A phenylalanine in a helix of the target, the Mu-like prophage FluMu protein gp41 from Treponema, lay in the middle of the site occupied by a 79-residue minibinder, with both binder helices resting against its ring. All structures and outcomes described here were computed, and no affinity was measured.

Target sequence: MKTIYLKHPVTLGERTVSELTLSQPKVKHFMRTDGHAAGDVASDIALLSGLTGEPESLLQEIDPRDWATIRYDLQKIYAVFFGLKADYEDPSNEANTGEDPTKAAD

Starting binder sequence: MSERERELERKLRRLEFLSNNFEEASELKAEMMKELIEEYRESGDEEEREELRRQRRYLIRQFIKVLRRFLRRVEEVLS

Structure prediction before any mutation:
């Protein structure tokens, strides 16, 4: 379980959200990403909605500056579950990297 | 250290990195599978059991994809 604090709280209706609590990822959360391209914002929002229990409409209003932090955490979760970490975090990345189209920060 | 030795060292580090990442992904999926099996055994609701079976099939399918990706990357390093 992890809490992400929003520097720019989100208001939707009468609800104001200043933090997101991510539950432990489960298979059902990753299954929500089916039908979206990997790395697509829609895929990230579907996963985040499952992990936080927040509606996607609220998450769509998150400030882009807070999104950078959130996406970093989501990419780590994606990388472990889908086995993509080797393409993102190569310790020898000066040589022979970048042939894989996945563009996670490494 | 010669340039050839540096290249071999980079390949070795790449292989170790690939192996460690595959192990991490495999351990995560093994933990998830154990949880699904326990939830299935404790469930008395057939609709919930069917959903848990779908999750298990998905997890297995994703593990097979992870395994295939790992093997491809190892082959690329060794070629």
């Amino acid at each position: 379980m992890k809490t992400i604090y929003l520097k720019h709280p989100v208001t939707l209706g009468e609800r104001t959200v200043s933090e997101l609590t991510l539950s432990q990822p489960k298979v059902k959360h990753f299954m929500r990403t089916d039908g979206h391209a990997a790395g697509d914002v829609a895929s990230d929002i579907a996963l985040l909605s499952g992990l936080t229990g927040e509606p996607e409409s609220l998450l769509q209003e998150i400030d882009p500056r807070d999104w950078a932090t959130i996406r970093y955490d989501l990419q780590k979760i994606y990388a472990v579950f889908f086995g993509l970490k080797a393409d993102y975090e190569d310790p020898s990345n000066e040589a022979n990297t970048g042939e894989d189209p996945t563009k996670a920060a490494d | 250290m010669s340039e050839r030795e540096r290249e071999l060292e980079r390949k070795l580090r790449r292989l170790e990195f690939l192996s460690n990442n595959f192990e991490e992904a495999s351990e995560l999926k093994a933990e998830m599978m154990k949880e699904l099996i326990e939830e299935y055994r404790e469930s008395g609701d057939e609709e919930e059991r069917e959903e848990l079976r779908r999750q298990r099939r998905y997890l297995i399918r994703q593990f097979i994809k992870v395994l295939r990706r790992f093997l491809r990357r190892v082959e690329e390093v060794l070629s």

That phenylalanine, F81, formed a largely nonpolar surface with target residues V27, F30, M31, V80 and F82. Charged target residues, including K26, K85, D87 and D90, lay around it. In each round, the best design so far was mutated and the variant was compared with it.

Round 1 tested L59A in the binder's second helix, where the leucine had touched target V27 and F81. The modelled interface improved, and the mutation was kept. The alanine touched only V27, but new contacts appeared elsewhere: binder Y58 hydrogen-bonded to target D34, binder E39 formed a salt bridge with target K26, and binder M32 reached target P25. Binder Y58 and R69 lost their contacts with target F30 and L84, respectively. The smaller side chain probably let the helices settle more favorably against the target.

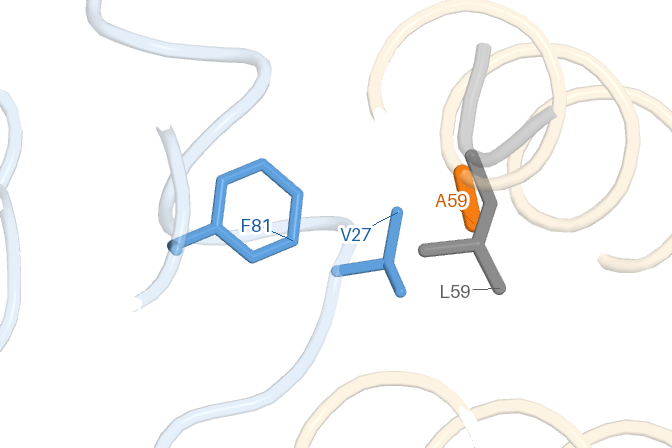
L59A is shown with target V27 and F81, with the old side chain in gray, the new one in orange and target residues in blue. Here and below, any dashes link polar atoms that lie close in one sampled model; the text goes by what most predictions agree on, which may be fewer bonds.

In round 2, L28Y replaced a first-helix leucine that lay against target V80 and F81. The variant was a poorer predicted binder and was set aside. The tyrosine kept both contacts and added target F30, which binder Y58 also touched again. These contacts did not explain the decline, although they showed that touching more of the target need not improve a prediction.

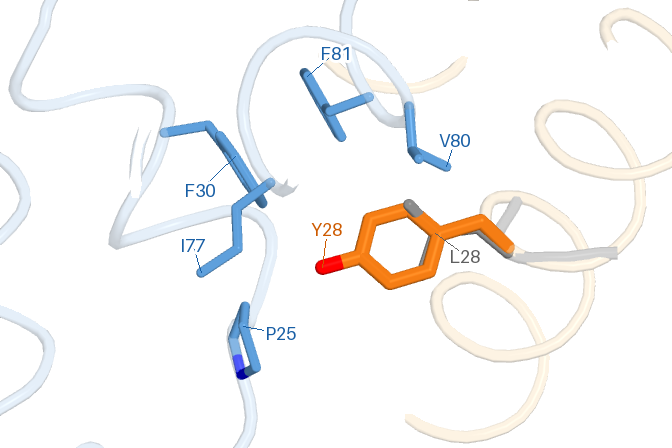
L28Y is shown with target P25, F30, I77, V80 and F81.

Round 3 combined M32Y/V66W. Binder M32 had nestled among target P25, K26, V27, F30 and F81, while binder V66 had covered target F82 and G83. Predicted binding was greatly reduced, and the pair was discarded. The variant could not be placed reliably on the target. A rigid ring may have fitted poorly where the flexible methionine had been, or tryptophan may have been too large for the valine's place; the two effects could not be separated.

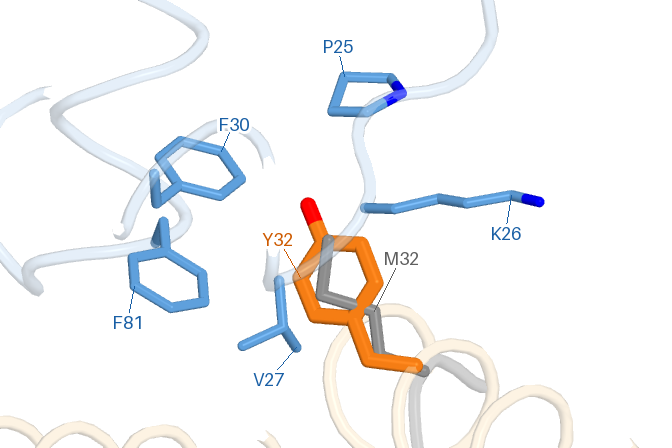
M32Y is shown with target P25, K26, V27, F30 and F81.

Round 4 introduced Q62M at a second-helix glutamine that lay across target F81 and F82. The modelled interface deteriorated sharply, and the glutamine was retained. Methionine touched the same rings, and binder Y58 regained target F30, so the contacts offered no clear cause. A nonpolar side chain might seem a natural partner for phenylalanines, but the glutamine's amide may have supplied a shape or polarity that methionine lacked.

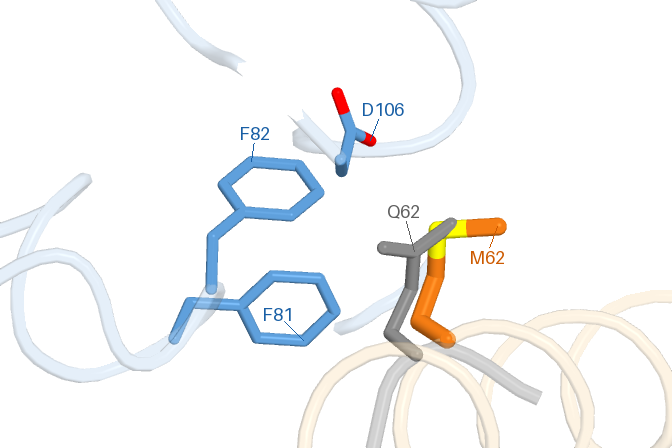
Q62M is shown with target F81, F82 and D106.

K29I/A59Y followed in round 5. Binder K29 had lain along target F81 and hydrogen-bonded to its backbone, and binder A59 had touched target V27. This variant was predicted to bind far worse and was dropped. No dependable binding arrangement emerged. Isoleucine could not supply the lysine's side-chain hydrogen bond, and tyrosine put bulk where trimming had helped, so either mutation or both could have been responsible.

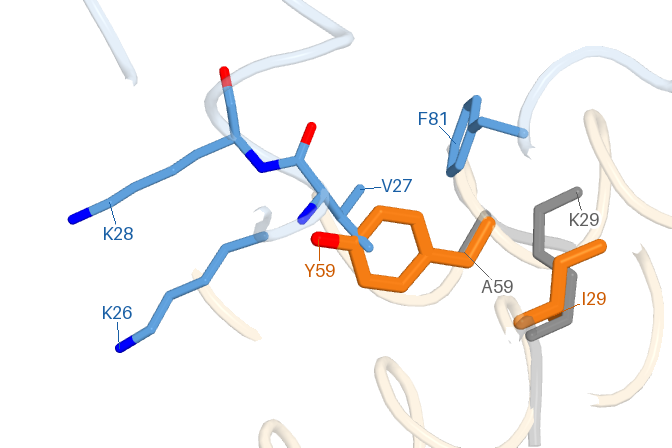
K29I/A59Y is shown laid onto the earlier design's pose, with target K26, V27, K28 and F81.

In round 6, K65H changed a second-helix lysine that touched D106, the target's C-terminal residue. Predicted binding was essentially unchanged, and the mutation was not adopted. The histidine made no persistent contact with the target, which suggested that the interaction with the chain's end had contributed little.

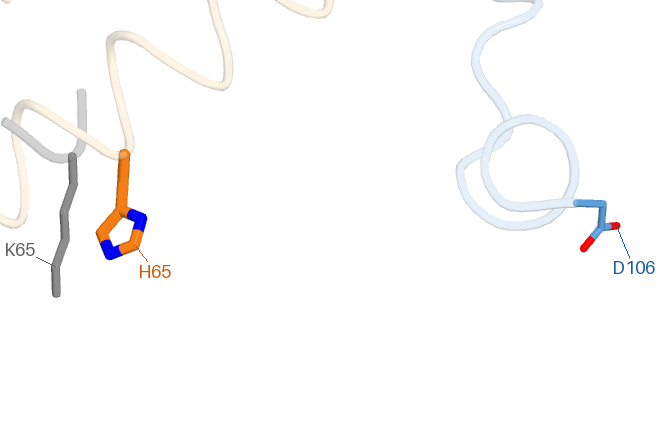
K65H is shown with target D106.

Round 7 examined A59V, at the binder alanine next to target V27. The mutation was expected to reduce affinity, so alanine stayed. Valine still touched V27, but binder Y58 lost its hydrogen bond and packing with target D34, and binder M32 lost target P25. This reversed some of the gains of round 1. Taken with the leucine and tyrosine variants, it suggested that position 59 had to be small for its neighbors to reach their partners.

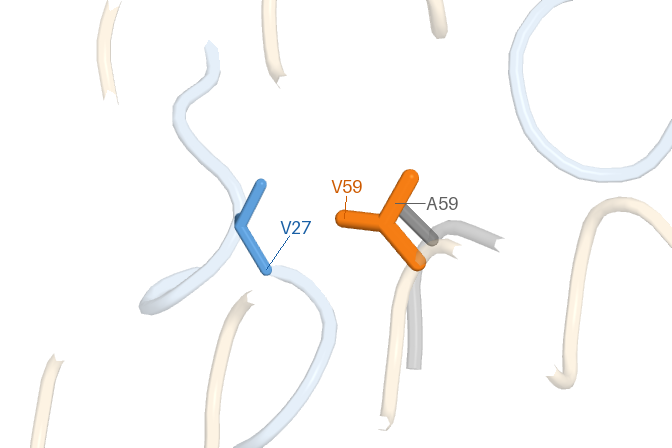
A59V is shown with target V27.

Round 8 tested E24I in the first helix, where the glutamate had touched target V80 and formed a salt bridge with target K85. Predicted binding was reduced, and the variant was not pursued. Isoleucine preserved the V80 contact, and binder Y58 picked up target F30, but the salt bridge was gone. Glutamate probably suited this spot because its methylene groups could meet the valine while its carboxylate paired with the lysine.

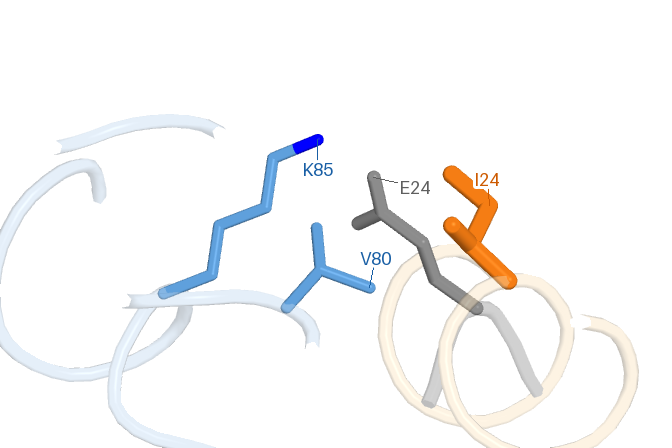
E24I is shown with target V80 and K85.

The mutation in round 9 was A25S, at a first-helix alanine that only grazed target V80. The result was a better predicted binder, which became the best design so far. The serine hydrogen-bonded to the backbone of V80, and the binder shifted on the target. Binder Q55 gained a hydrogen bond to the backbone of target K28, binder R14 formed a salt bridge with target D87, and binder R13 reached target S92, while binder F17 left target A86. A hydroxyl probably satisfied an available backbone carbonyl with little added bulk, though the shift may also have contributed.

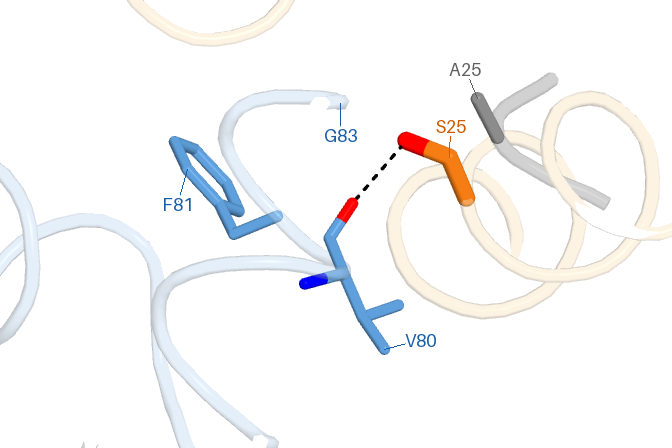
A25S is shown with target V80, F81 and G83.

In round 10, R10Q altered an arginine near the binder's N-terminus that rested against target A95. The modelled interface was neither better nor worse to any clear degree, and the arginine remained. The glutamine merely brushed target S92, and binder R13 lost its contact with that serine. These peripheral interactions appeared to be dispensable.

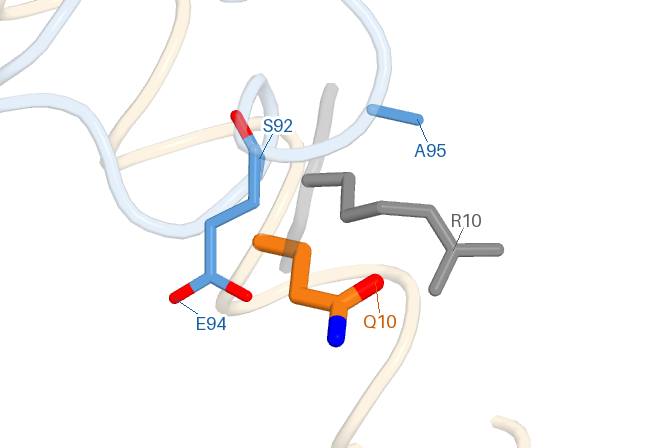
R10Q is shown with target S92, E94 and A95.

Round 11 paired two first-helix mutations, S19V/L28Y. Binder S19 had made no lasting contact with the target, and binder L28 had lain against target V80 and F81. Predicted binding was improved, and both mutations were carried forward. The valine stayed clear of the target, the tyrosine touched target F30, V80 and F81, and binder R13 lost target S92.

L28Y alone had been unfavorable in round 2 with the same tyrosine contacts, so reaching F30 could not by itself account for the gain. The shift that accompanied A25S may have accommodated the ring better, or S19V may have acted through the binder's own structure. No variant distinguished these possibilities.

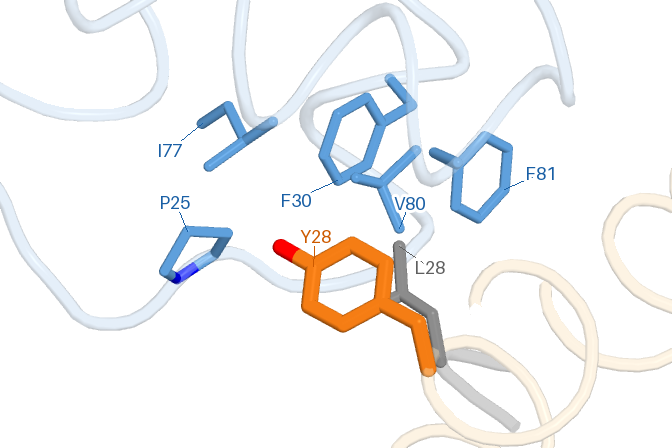
L28Y is shown with target P25, F30, I77, V80 and F81.

Round 12 introduced Q55F in the second helix. The glutamine had fitted against target V27, K28 and M31 and hydrogen-bonded to the backbone of K28. The variant was a much poorer predicted binder and was rejected. Its position on the target could not be modelled with confidence. Phenylalanine has no side-chain group to replace the amide's hydrogen bond, and its ring may also have crowded the target helix.

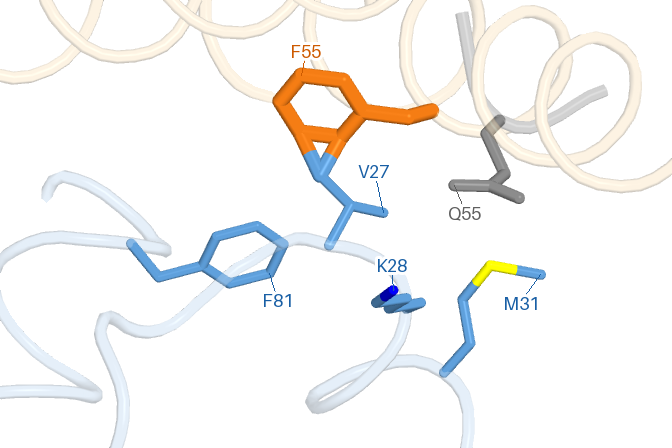
Q55F is shown with target V27, K28, M31 and F81.

R53E/R73K was tested in round 13, both in the second helix. Binder R53 had no consistent target partner, whereas binder R73 formed a salt bridge with target D87. Predicted binding stayed about the same, and neither mutation was kept. The glutamate remained off the interface and the lysine preserved the salt bridge, suggesting that either positive side chain could serve at position 73.

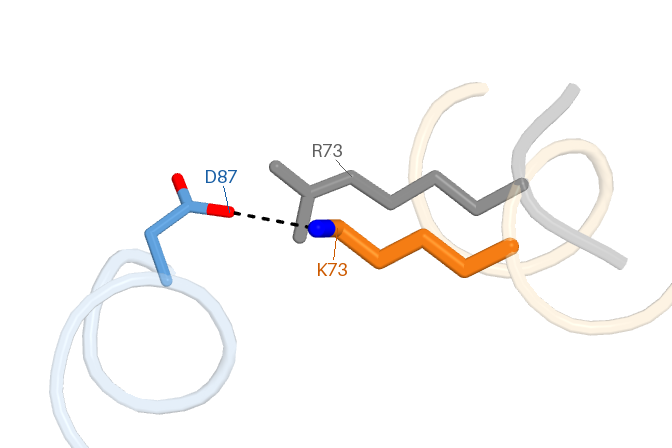
R73K is shown with target D87.

In round 14, D45S changed an aspartate in the loop between the binder's helices, away from the target. No appreciable effect on affinity was expected, and the design was left as it was. The serine likewise had no target partner, which probably explained the indifference.

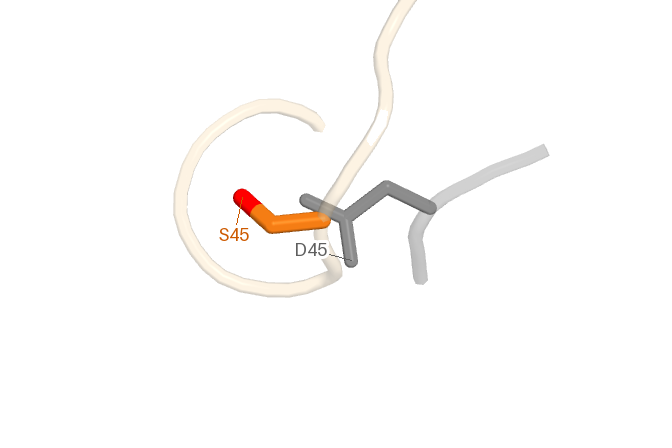
D45S is shown, with no target residue close enough to be drawn.

Round 15 combined R10V/Q55W. Binder R10 had by then only skimmed target S92, while binder Q55 held its contacts with target V27, K28 and M31, including the backbone hydrogen bond. The modelled interface deteriorated severely, and the pair was abandoned. The variant had no well-defined placement on the target. Q55W was the likelier cause, since Q55F alone had behaved similarly and position 10 had tolerated glutamine, but an effect of R10V was not excluded.

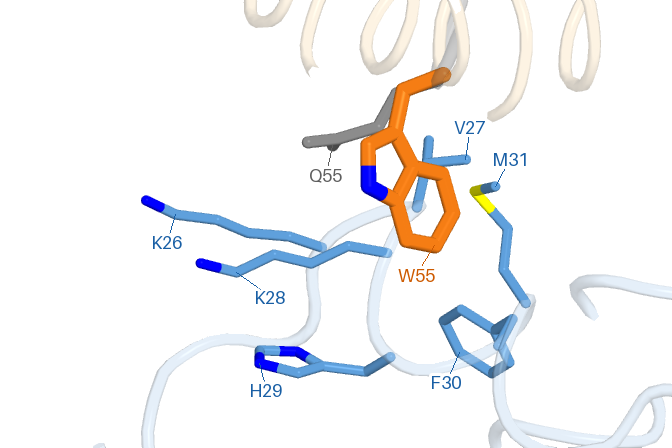
Q55W is shown laid onto the earlier design's pose, with target K26, V27, K28, H29, F30 and M31.

Round 16 tested L36Q/R54E. Binder L36, in the first helix, lightly touched target V27, and binder R54, in the second, lightly touched target M31. The variant was predicted to bind about as well as the best design so far and did not replace it. The glutamine made fuller contact with V27 and the glutamate with M31, but added packing at these margins brought no apparent net benefit.

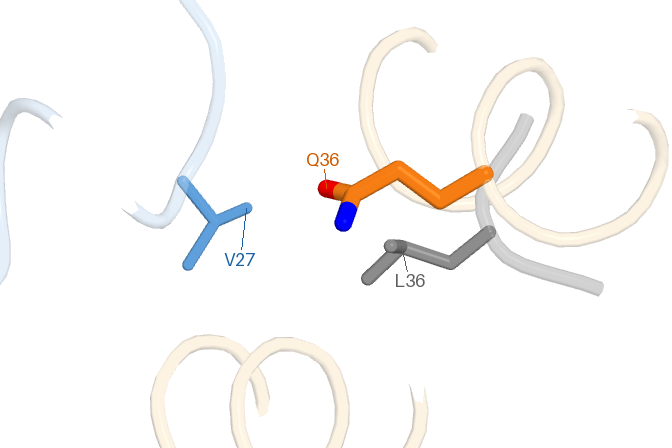
L36Q is shown with target V27.

The best design overall came from round 11 and carried S19V/A25S/L28Y/A59 in place of the starting residues, the alanine having come from L59A. It was a far better predicted binder than the starting design, and its interface was modelled with confidence.

Final binder sequence: MSERERELERKLRRLEFLVNNFEESSEYKAEMMKELIEEYRESGDEEEREELRRQRRYAIRQFIKVLRRFLRRVEEVLS

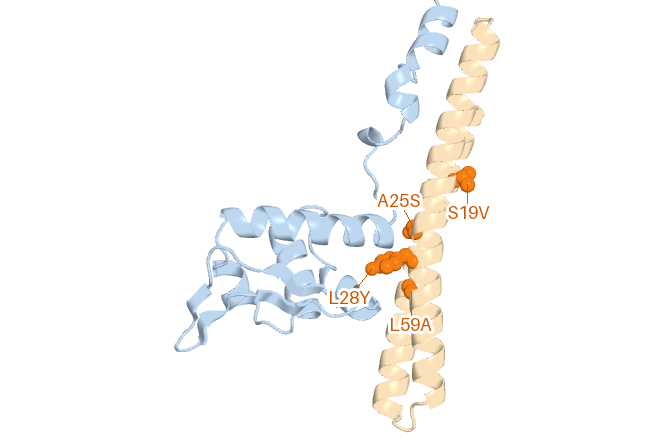
The whole final complex is shown with the target in pale blue, the binder in pale orange and the side chains that differ from the start as orange spheres.

The predictions favored a binder that surrounded target F81 and its nonpolar neighbors while hydrogen-bonding to the nearby backbone. Binder Y28, M32, Y58, Q62 and V66 covered this surface, although tyrosine at 28 was favored only alongside V19 and S25. Small side chains suited two positions: alanine at 59, beside target V27, and serine at 25, which in the final model bonded to the backbone of both target V80 and F81. Binder K29, Q55 and R69 bonded to the backbone of target F81, K28 and G83, respectively, and binder Y58 to target D34. Around the edge, the models favored glutamate at binder position 24 for target K85, and retained binder E39 opposite target K26 and a positive residue at 73 opposite target D87.

The predictions disfavored side chains larger than alanine at binder position 59, aromatic rings at 55, isoleucine at 24 and methionine at 62, as well as the pairs M32Y/V66W and K29I/A59Y. The substitutions R10Q, D45S, K65H, R53E/R73K and L36Q/R54E made little predicted difference. Despite the site's nonpolar center, the models favored close fit and well-placed polar groups over simply adding hydrophobic bulk.